Interviewer: The target is a PaaI family thioesterase from Sphingomonas.

Target sequence: MILSPSGPRTEGPDEDGFYTTYFEGPSFNGTFGEIRSRVEGSVARVRIATGPGRANPLGALHGGFLLGFLDQAVFVGPATLGRLVMPNWAVTLNFATQFMAPGRADLPLDCVIEVVSETGKLLFLRGQMEQERQALLTFQATLRKIRLGG

Starting binder: MSEEEYEKPVKFMRRDLEELLEMARESGDPREREDAAAYAEFAIRIFESVAESQGGEYGEAILRMIEELR

Folding the sequences together gives this model.
Amino acid sequence: MILSPSGPRTEGPDEDGFYTTYFEGPSFNGTFGEIRSRVEGSVARVRIATGPGRANPLGALHGGFLLGFLDQAVFVGPATLGRLVMPNWAVTLNFATQFMAPGRADLPLDCVIEVVSETGKLLFLRGQMEQERQALLTFQATLRKIRLGG
Amino acid sequence: MSEEEYEKPVKFMRRDLEELLEMARESGDPREREDAAAYAEFAIRIFESVAESQGGEYGEAILRMIEELR
């Protein structure tokens, strides 16, 4: 097992139970900055800051940003729940999403994630993205657990 | 969470932690041993946080698994 120099770093938790995950070094993942997460009962809440750089030309959150964050949240969430232990990583086998409402670039963005089922190699996830109780999209995902690096 | 619902997660947590602890002790590469030890320590912290947040039989099973692997 060999760690990537660009692998995630996770710190915490803080007094409110939040971990902070970020990537050192250049990567697409690093362009998302800090991702915060905590356990809330049986689910994980994964949170990211927004801003005008993450909006489309009309001022709503860019759909590509939502999906890019989702792609990372599906790793961070299960990790926060102890269901994806570093250096184990995963590849997404599929995810399906349904967009329901536009997001705001002046509020933090949350992804709430449940591990519905797990096998030795697979994680089955479901959840939604939301801001202040407004659901923005729902999703289902299947991940195959793999060892990162090497 | 019923016993059936938590046995699998705890089994996989145990497998992952066992692998890290074995690598921390047995790897021929000093960097790998140091990294695996750090990952094992962090995994234990995560598992303890989950156990504290959830409590109940699931939380107790997680903590018991950690103690057994010390």

Designer: All structures and outcomes here are model predictions, untested by experiment.

Interviewer: Take F12L/R15E. In the binder's first helix, F12 rests on target E118, T119 and G120, while R15 hydrogen-bonds to G120's backbone near K145. How would you characterise predicted binding?

Designer: Greatly impaired, with no reliable placement. A smaller packing surface and a lost hydrogen bond could both contribute.

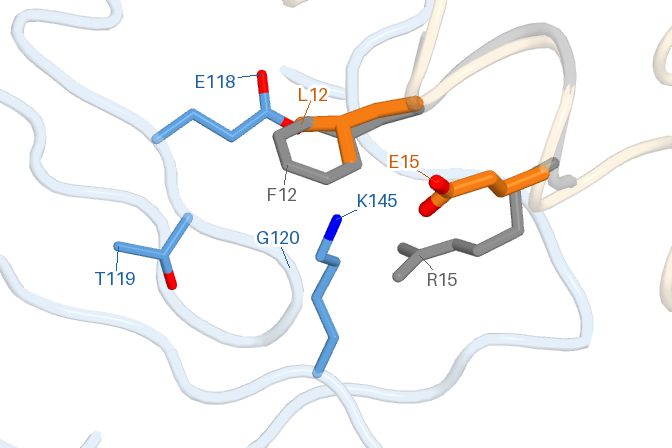
F12L/R15E near target E118, G120 and K145, with old side chains gray, new ones orange and target residues blue. Here and below, any dashes link polar atoms that lie close in one sampled model; the text follows the consensus of the predictions, so the two can differ.

Interviewer: In E22R/S49D, E22 has no lasting target contact, and S49, in the second helix, hydrogen-bonds to target Y19. Does it help or harm?

Designer: It helps, by prediction, and becomes the baseline. D49 keeps the bond, R22 stays clear, and binder F42 gains target M86. A carboxylate may accept tyrosine's hydrogen bond better, though neither substitution is isolated.

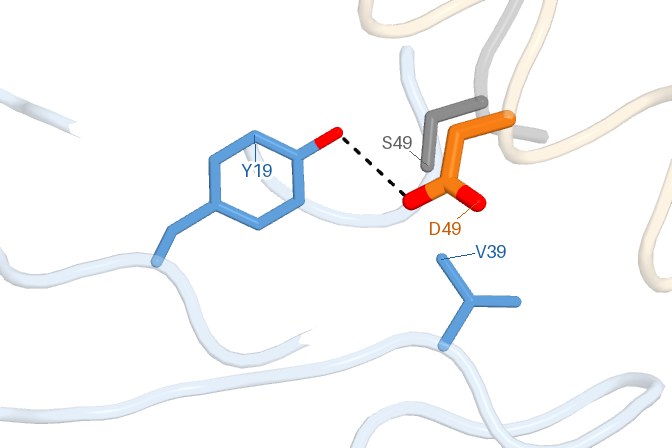
S49D beside target Y19 and V39.

Interviewer: What would you expect from L20V/I46Y? L20 grazes target V85, M86 and P87; I46 lies against target Y19.

Designer: Probably much weaker binding, as no dependable pose emerges. Tyrosine may crowd the interface, and valine favors helices less than leucine.

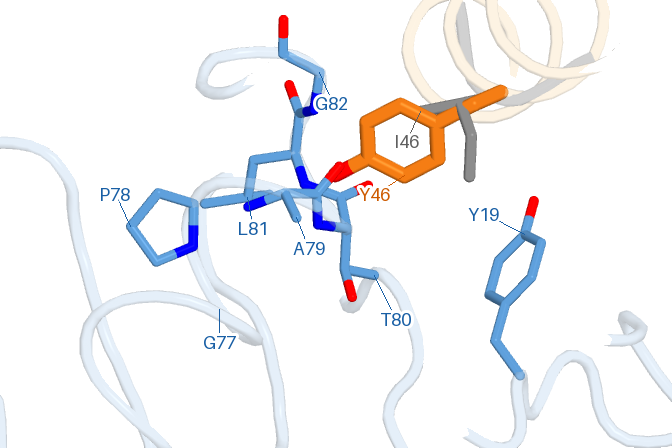
I46Y overlaid on the baseline pose, near target Y19, T80 and L81.

Interviewer: Does F12K/V50I make a weaker binder? F12 covers target E118 through G120, and V50 meets target L81.

Designer: Yes, far weaker in the model, without a settled pose. Lysine may replace the ring's packing poorly, or isoleucine may be too large.

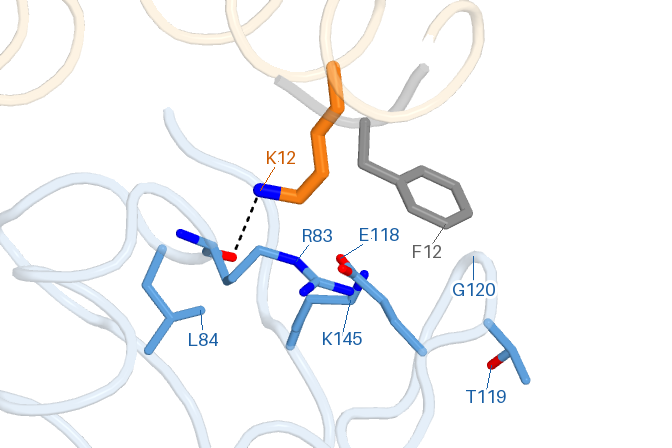
F12K near target E118, T119 and K145.

Interviewer: In F42Y/I46F, both old residues touch target Y19, and F42 also reaches T10 and M86. Characterise the outcome.

Designer: Predicted binding is severely impaired, and the placement uncertain. Enlarging neighbors one helical turn apart may overfill this patch.

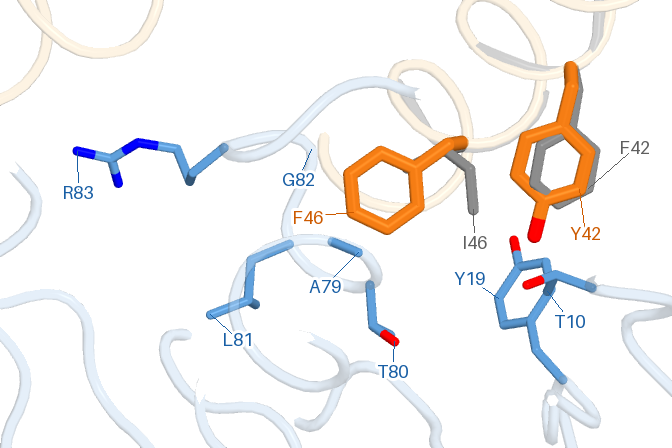
F42Y/I46F overlaid on the baseline pose, near target T10 and Y19.

Interviewer: Now Y39M/R45K. Binder Y39 contacts target M86 and P87 and hydrogen-bonds to P5's backbone; R45 bonds to target G12's backbone. Help or harm?

Designer: Neither, really, in the prediction, so the baseline stays. M39 trades the P5 bond for packing on target L3, and K45 keeps its bond. Binder R15, F42 and Q54 lose some contacts, but the similar side chains seem adequate.

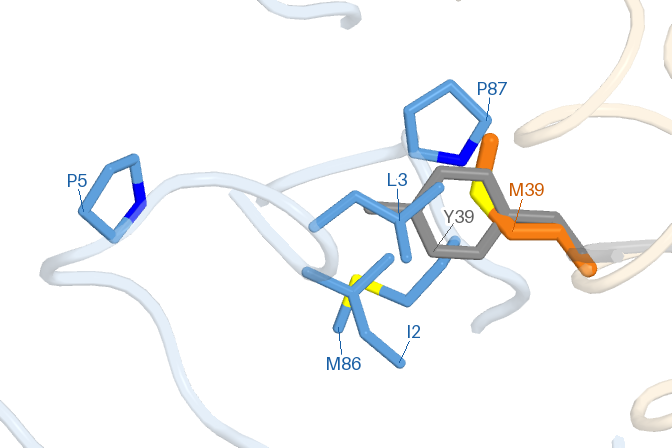
Y39M among target L3, P5, M86 and P87.

Interviewer: What should F47S/D49Y/Y58T do? F47 sits on target G82 and V85, D49 bonds to target Y19, and third-helix Y58 brushes target R83.

Designer: Probably weaken binding greatly; the model finds no convincing fit. Removing the ring at 47 plausibly leaves a gap, while tyrosine at 49 may disrupt the hydrogen bond.

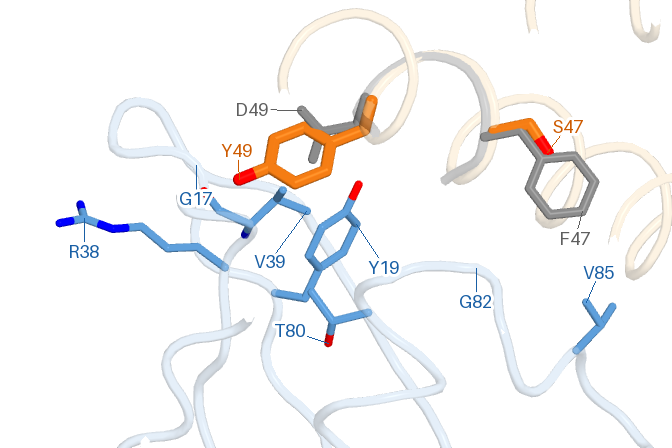
D49Y/F47S overlaid on the baseline pose, near target Y19, G82 and V85.

Interviewer: Is F12V/L20P a weaker binder? F12 lies along target E118 to G120, and L20 skims target V85 to P87.

Designer: Yes, much weaker as modelled, with no trustworthy pose. Proline could break the first helix, obscuring valine's own effect.

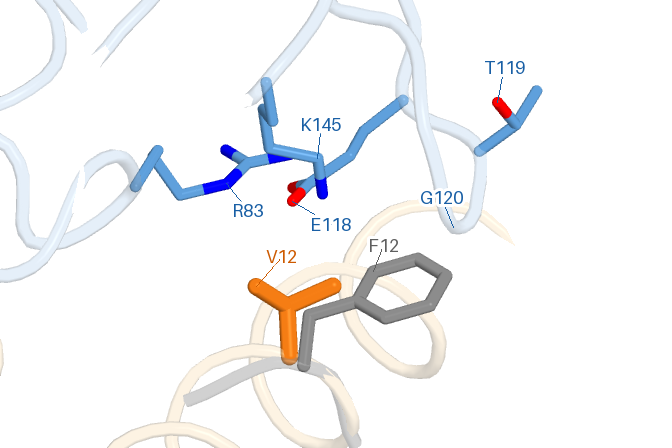
F12V overlaid on the baseline pose, near target E118, T119 and G120.

Interviewer: Characterise D16G/F42R/F47W. D16 touches target V85 and pairs with R147; F42 contacts target T10, Y19 and M86; F47 covers target G82 and V85.

Designer: Heavily impaired binding is predicted, with docking unresolved. Glycine may loosen the helix, arginine puts charge into a packing site, and tryptophan may not fit.

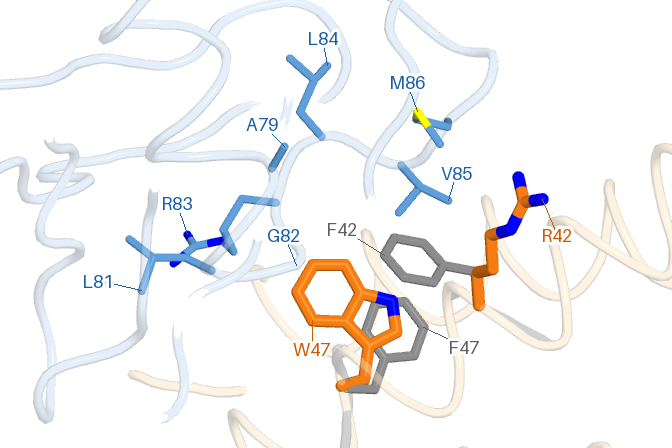
F42R/F47W overlaid on the baseline pose, near target G82, V85 and M86.

Interviewer: Does F12Q/D16S/Q54E help or harm? F12 meets target E118 to G120, D16 meets V85 and R147, and Q54 bonds to target G41's backbone and touches S42.

Designer: It harms predicted binding greatly, leaving no clear pose. Aromatic packing, a salt bridge and an amide donor disappear together, so I cannot single one out.

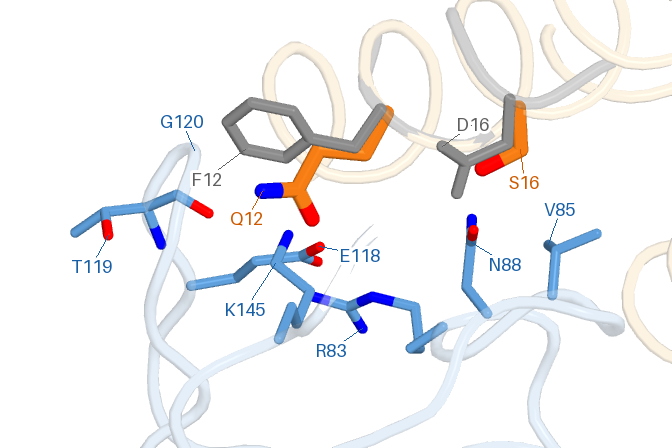
D16S/F12Q overlaid on the baseline pose, near target V85, N88 and E118.

Interviewer: And your expectation for P9Q/E19N/Y39L? P9 touches target R83, binder E19 salt-bridges to target R147, and binder Y39 contacts target P5, M86 and P87.

Designer: Probably far weaker binding, with no assured placement. Asparagine cannot keep the salt bridge, which is one possible cause.

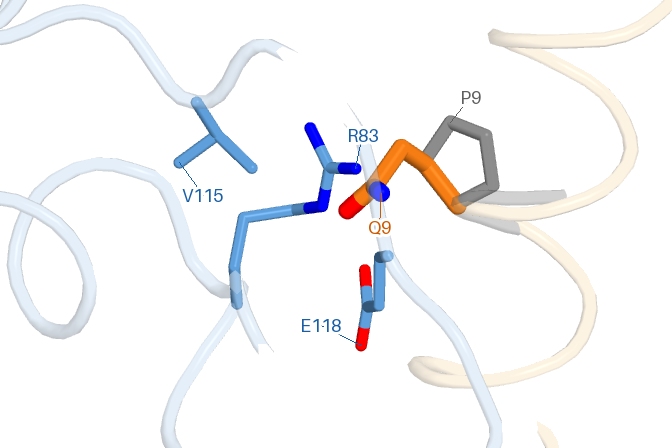
P9Q overlaid on the baseline pose, near target R83 and E118.

Interviewer: Does F12R/F42L weaken binding? F12 rests on target E118 to G120, and F42 on target T10, Y19 and M86.

Designer: No, it is predicted to strengthen it, and this mutant becomes the baseline. R12 salt-bridges to target E118, despite the positive R83 and K145 nearby. L42 keeps T10 and Y19. Binder I46 gains target T80 and R45 a backbone bond to Y19, while R15 leaves G120 and its like-charged neighbors. Arginine's reach and leucine's smaller bulk may both contribute.

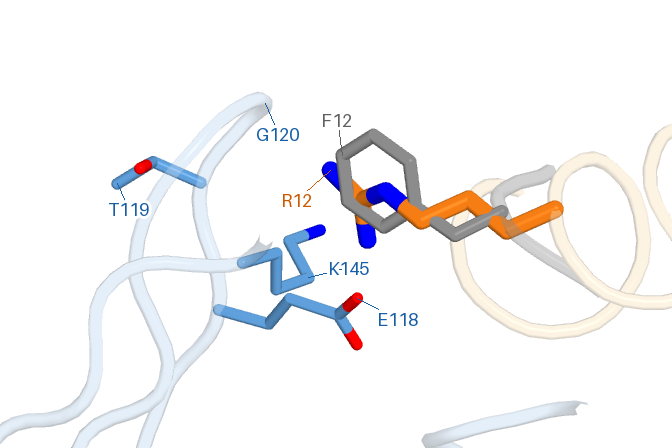
F12R near target E118, G120 and K145.

Interviewer: Characterise D16P/Y39I. D16 now touches target V85 and bonds to N88; binder Y39 touches target M86 and bonds to P8's backbone.

Designer: Sharply impaired in the prediction, with no credible pose. Proline probably distorts the helix, and neither replacement has a hydrogen-bonding side chain.

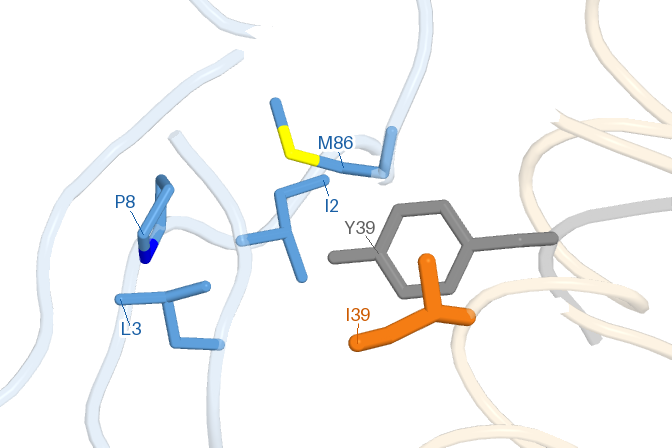
Y39I near target L3, P8 and M86.

Interviewer: Does E19P/L20I help or harm? Binder E19 pairs with target R147, and L20 lightly touches target I2 and V85 to P87.

Designer: The model says it harms greatly, and cannot place the binder reliably. Proline is the likelier cause, removing the charge pair and straining the helix.

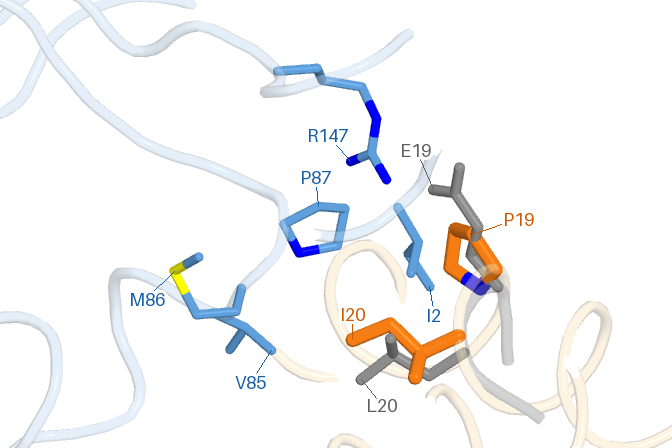
L20I/E19P overlaid on the baseline pose, near target V85, P87 and R147.

Interviewer: What would R12M/M13E do? R12 pairs with target E118, near R83 and K145, and M13 lies on target G82.

Designer: Probably weaken binding drastically; no firm pose appears. Position 12 loses its polar tip, while 13 brings charge to a seemingly nonpolar contact.

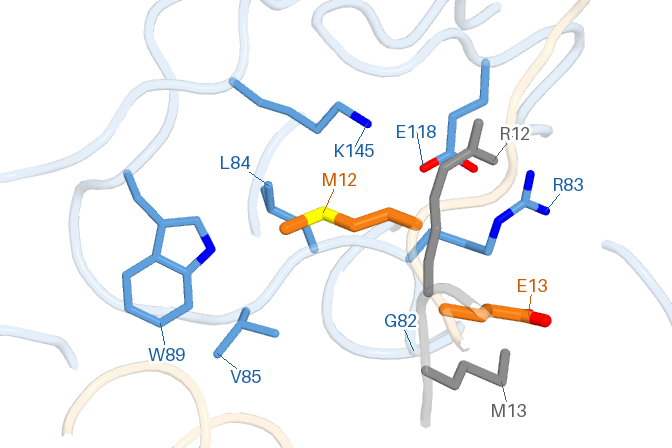
R12M/M13E near target G82, R83 and E118.

Interviewer: Is R15S/A38S/Q54E weaker? Binder R15 and A38 make no persistent target contact, and Q54 touches target G41 and S42.

Designer: Yes, far weaker by prediction, with the pose undetermined. The contacts hardly explain it. Both mutants containing Q54E fare badly, though neither isolates it.

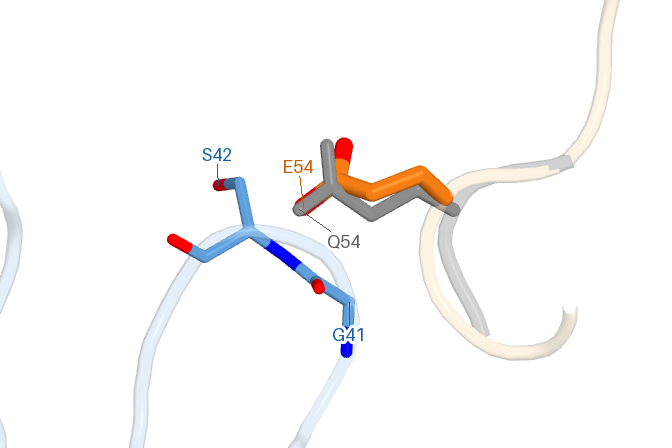
Q54E overlaid on the baseline pose, beside target G41 and S42.

Interviewer: Characterise K8I/D16S/S53A. K8 now lacks a steady contact, D16 meets target V85 and N88, and S53 touches target V39 and bonds to G41's backbone.

Designer: Predicted binding improves, giving a new baseline. I8 lies against target E118 and T119, and A53 against V39 and G41. S16 keeps aspartate's contacts and adds a bond to V85's backbone. Binder R12 gives up E118 to touch target N88 and bond to the backbones of R83 and W89. Added packing and backbone bonds may explain the gain, but the credit is shared. D16S also appeared in a much poorer mutant, so context seems to matter.

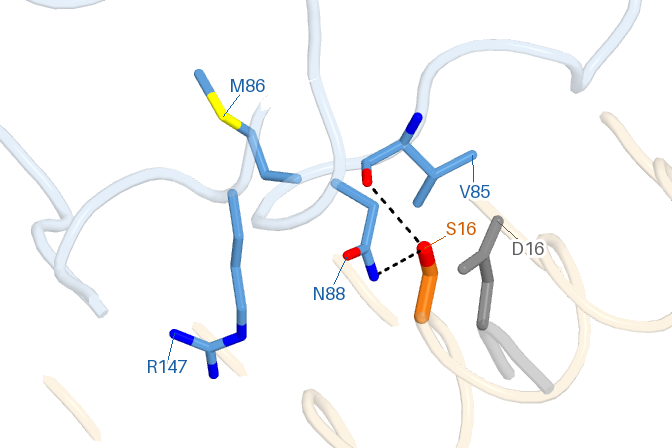
D16S near target V85, N88 and R147.

Interviewer: Which design is best overall?

Designer: That one, carrying K8I/F12R/D16S/E22R/F42L/S49D/S53A. It has a confident modelled interface and far better predicted binding than the start.

Final binder: MSEEEYEIPVKRMRRSLEELLRMARESGDPREREDAAAYAELAIRIFEDVAEAQGGEYGEAILRMIEELR

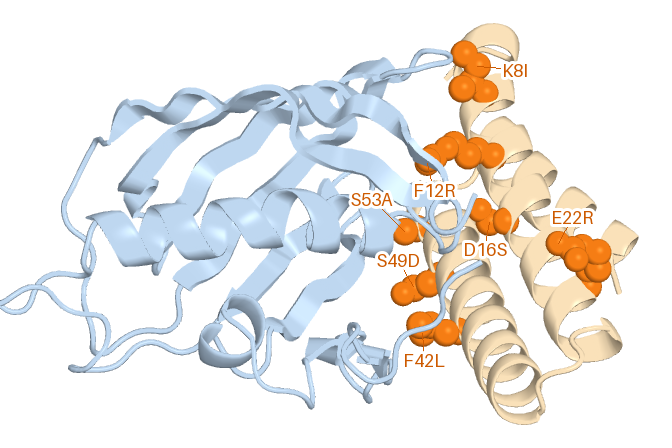
The final complex, with the target pale blue, the binder pale orange and side chains differing from the start as orange spheres.

Interviewer: What does this target want from a binder?

Designer: In the first helix, the predictions favor nonpolar residues at 8, against target E118 and T119, and at 13, against G82. They favor arginine at 12 and serine at 16, bonding to the target backbone between R83 and W89, and glutamate at 19 for target R147.

In the second helix, they favor moderate hydrophobic side chains at 42 and 46 around target Y19, phenylalanine at 47 over G82 and V85, valine at 50 against L81, and alanine at 53 against V39. Aspartate at 49 bonds to target Y19, and a basic residue at 45 to G12's backbone. Position 39 tolerates tyrosine or methionine.

They disfavor mutants with mid-helix prolines, larger rings at 42, 46 or 47, or glutamate at 13 or 54. Since the substitutions come in groups, each individual preference remains an inference.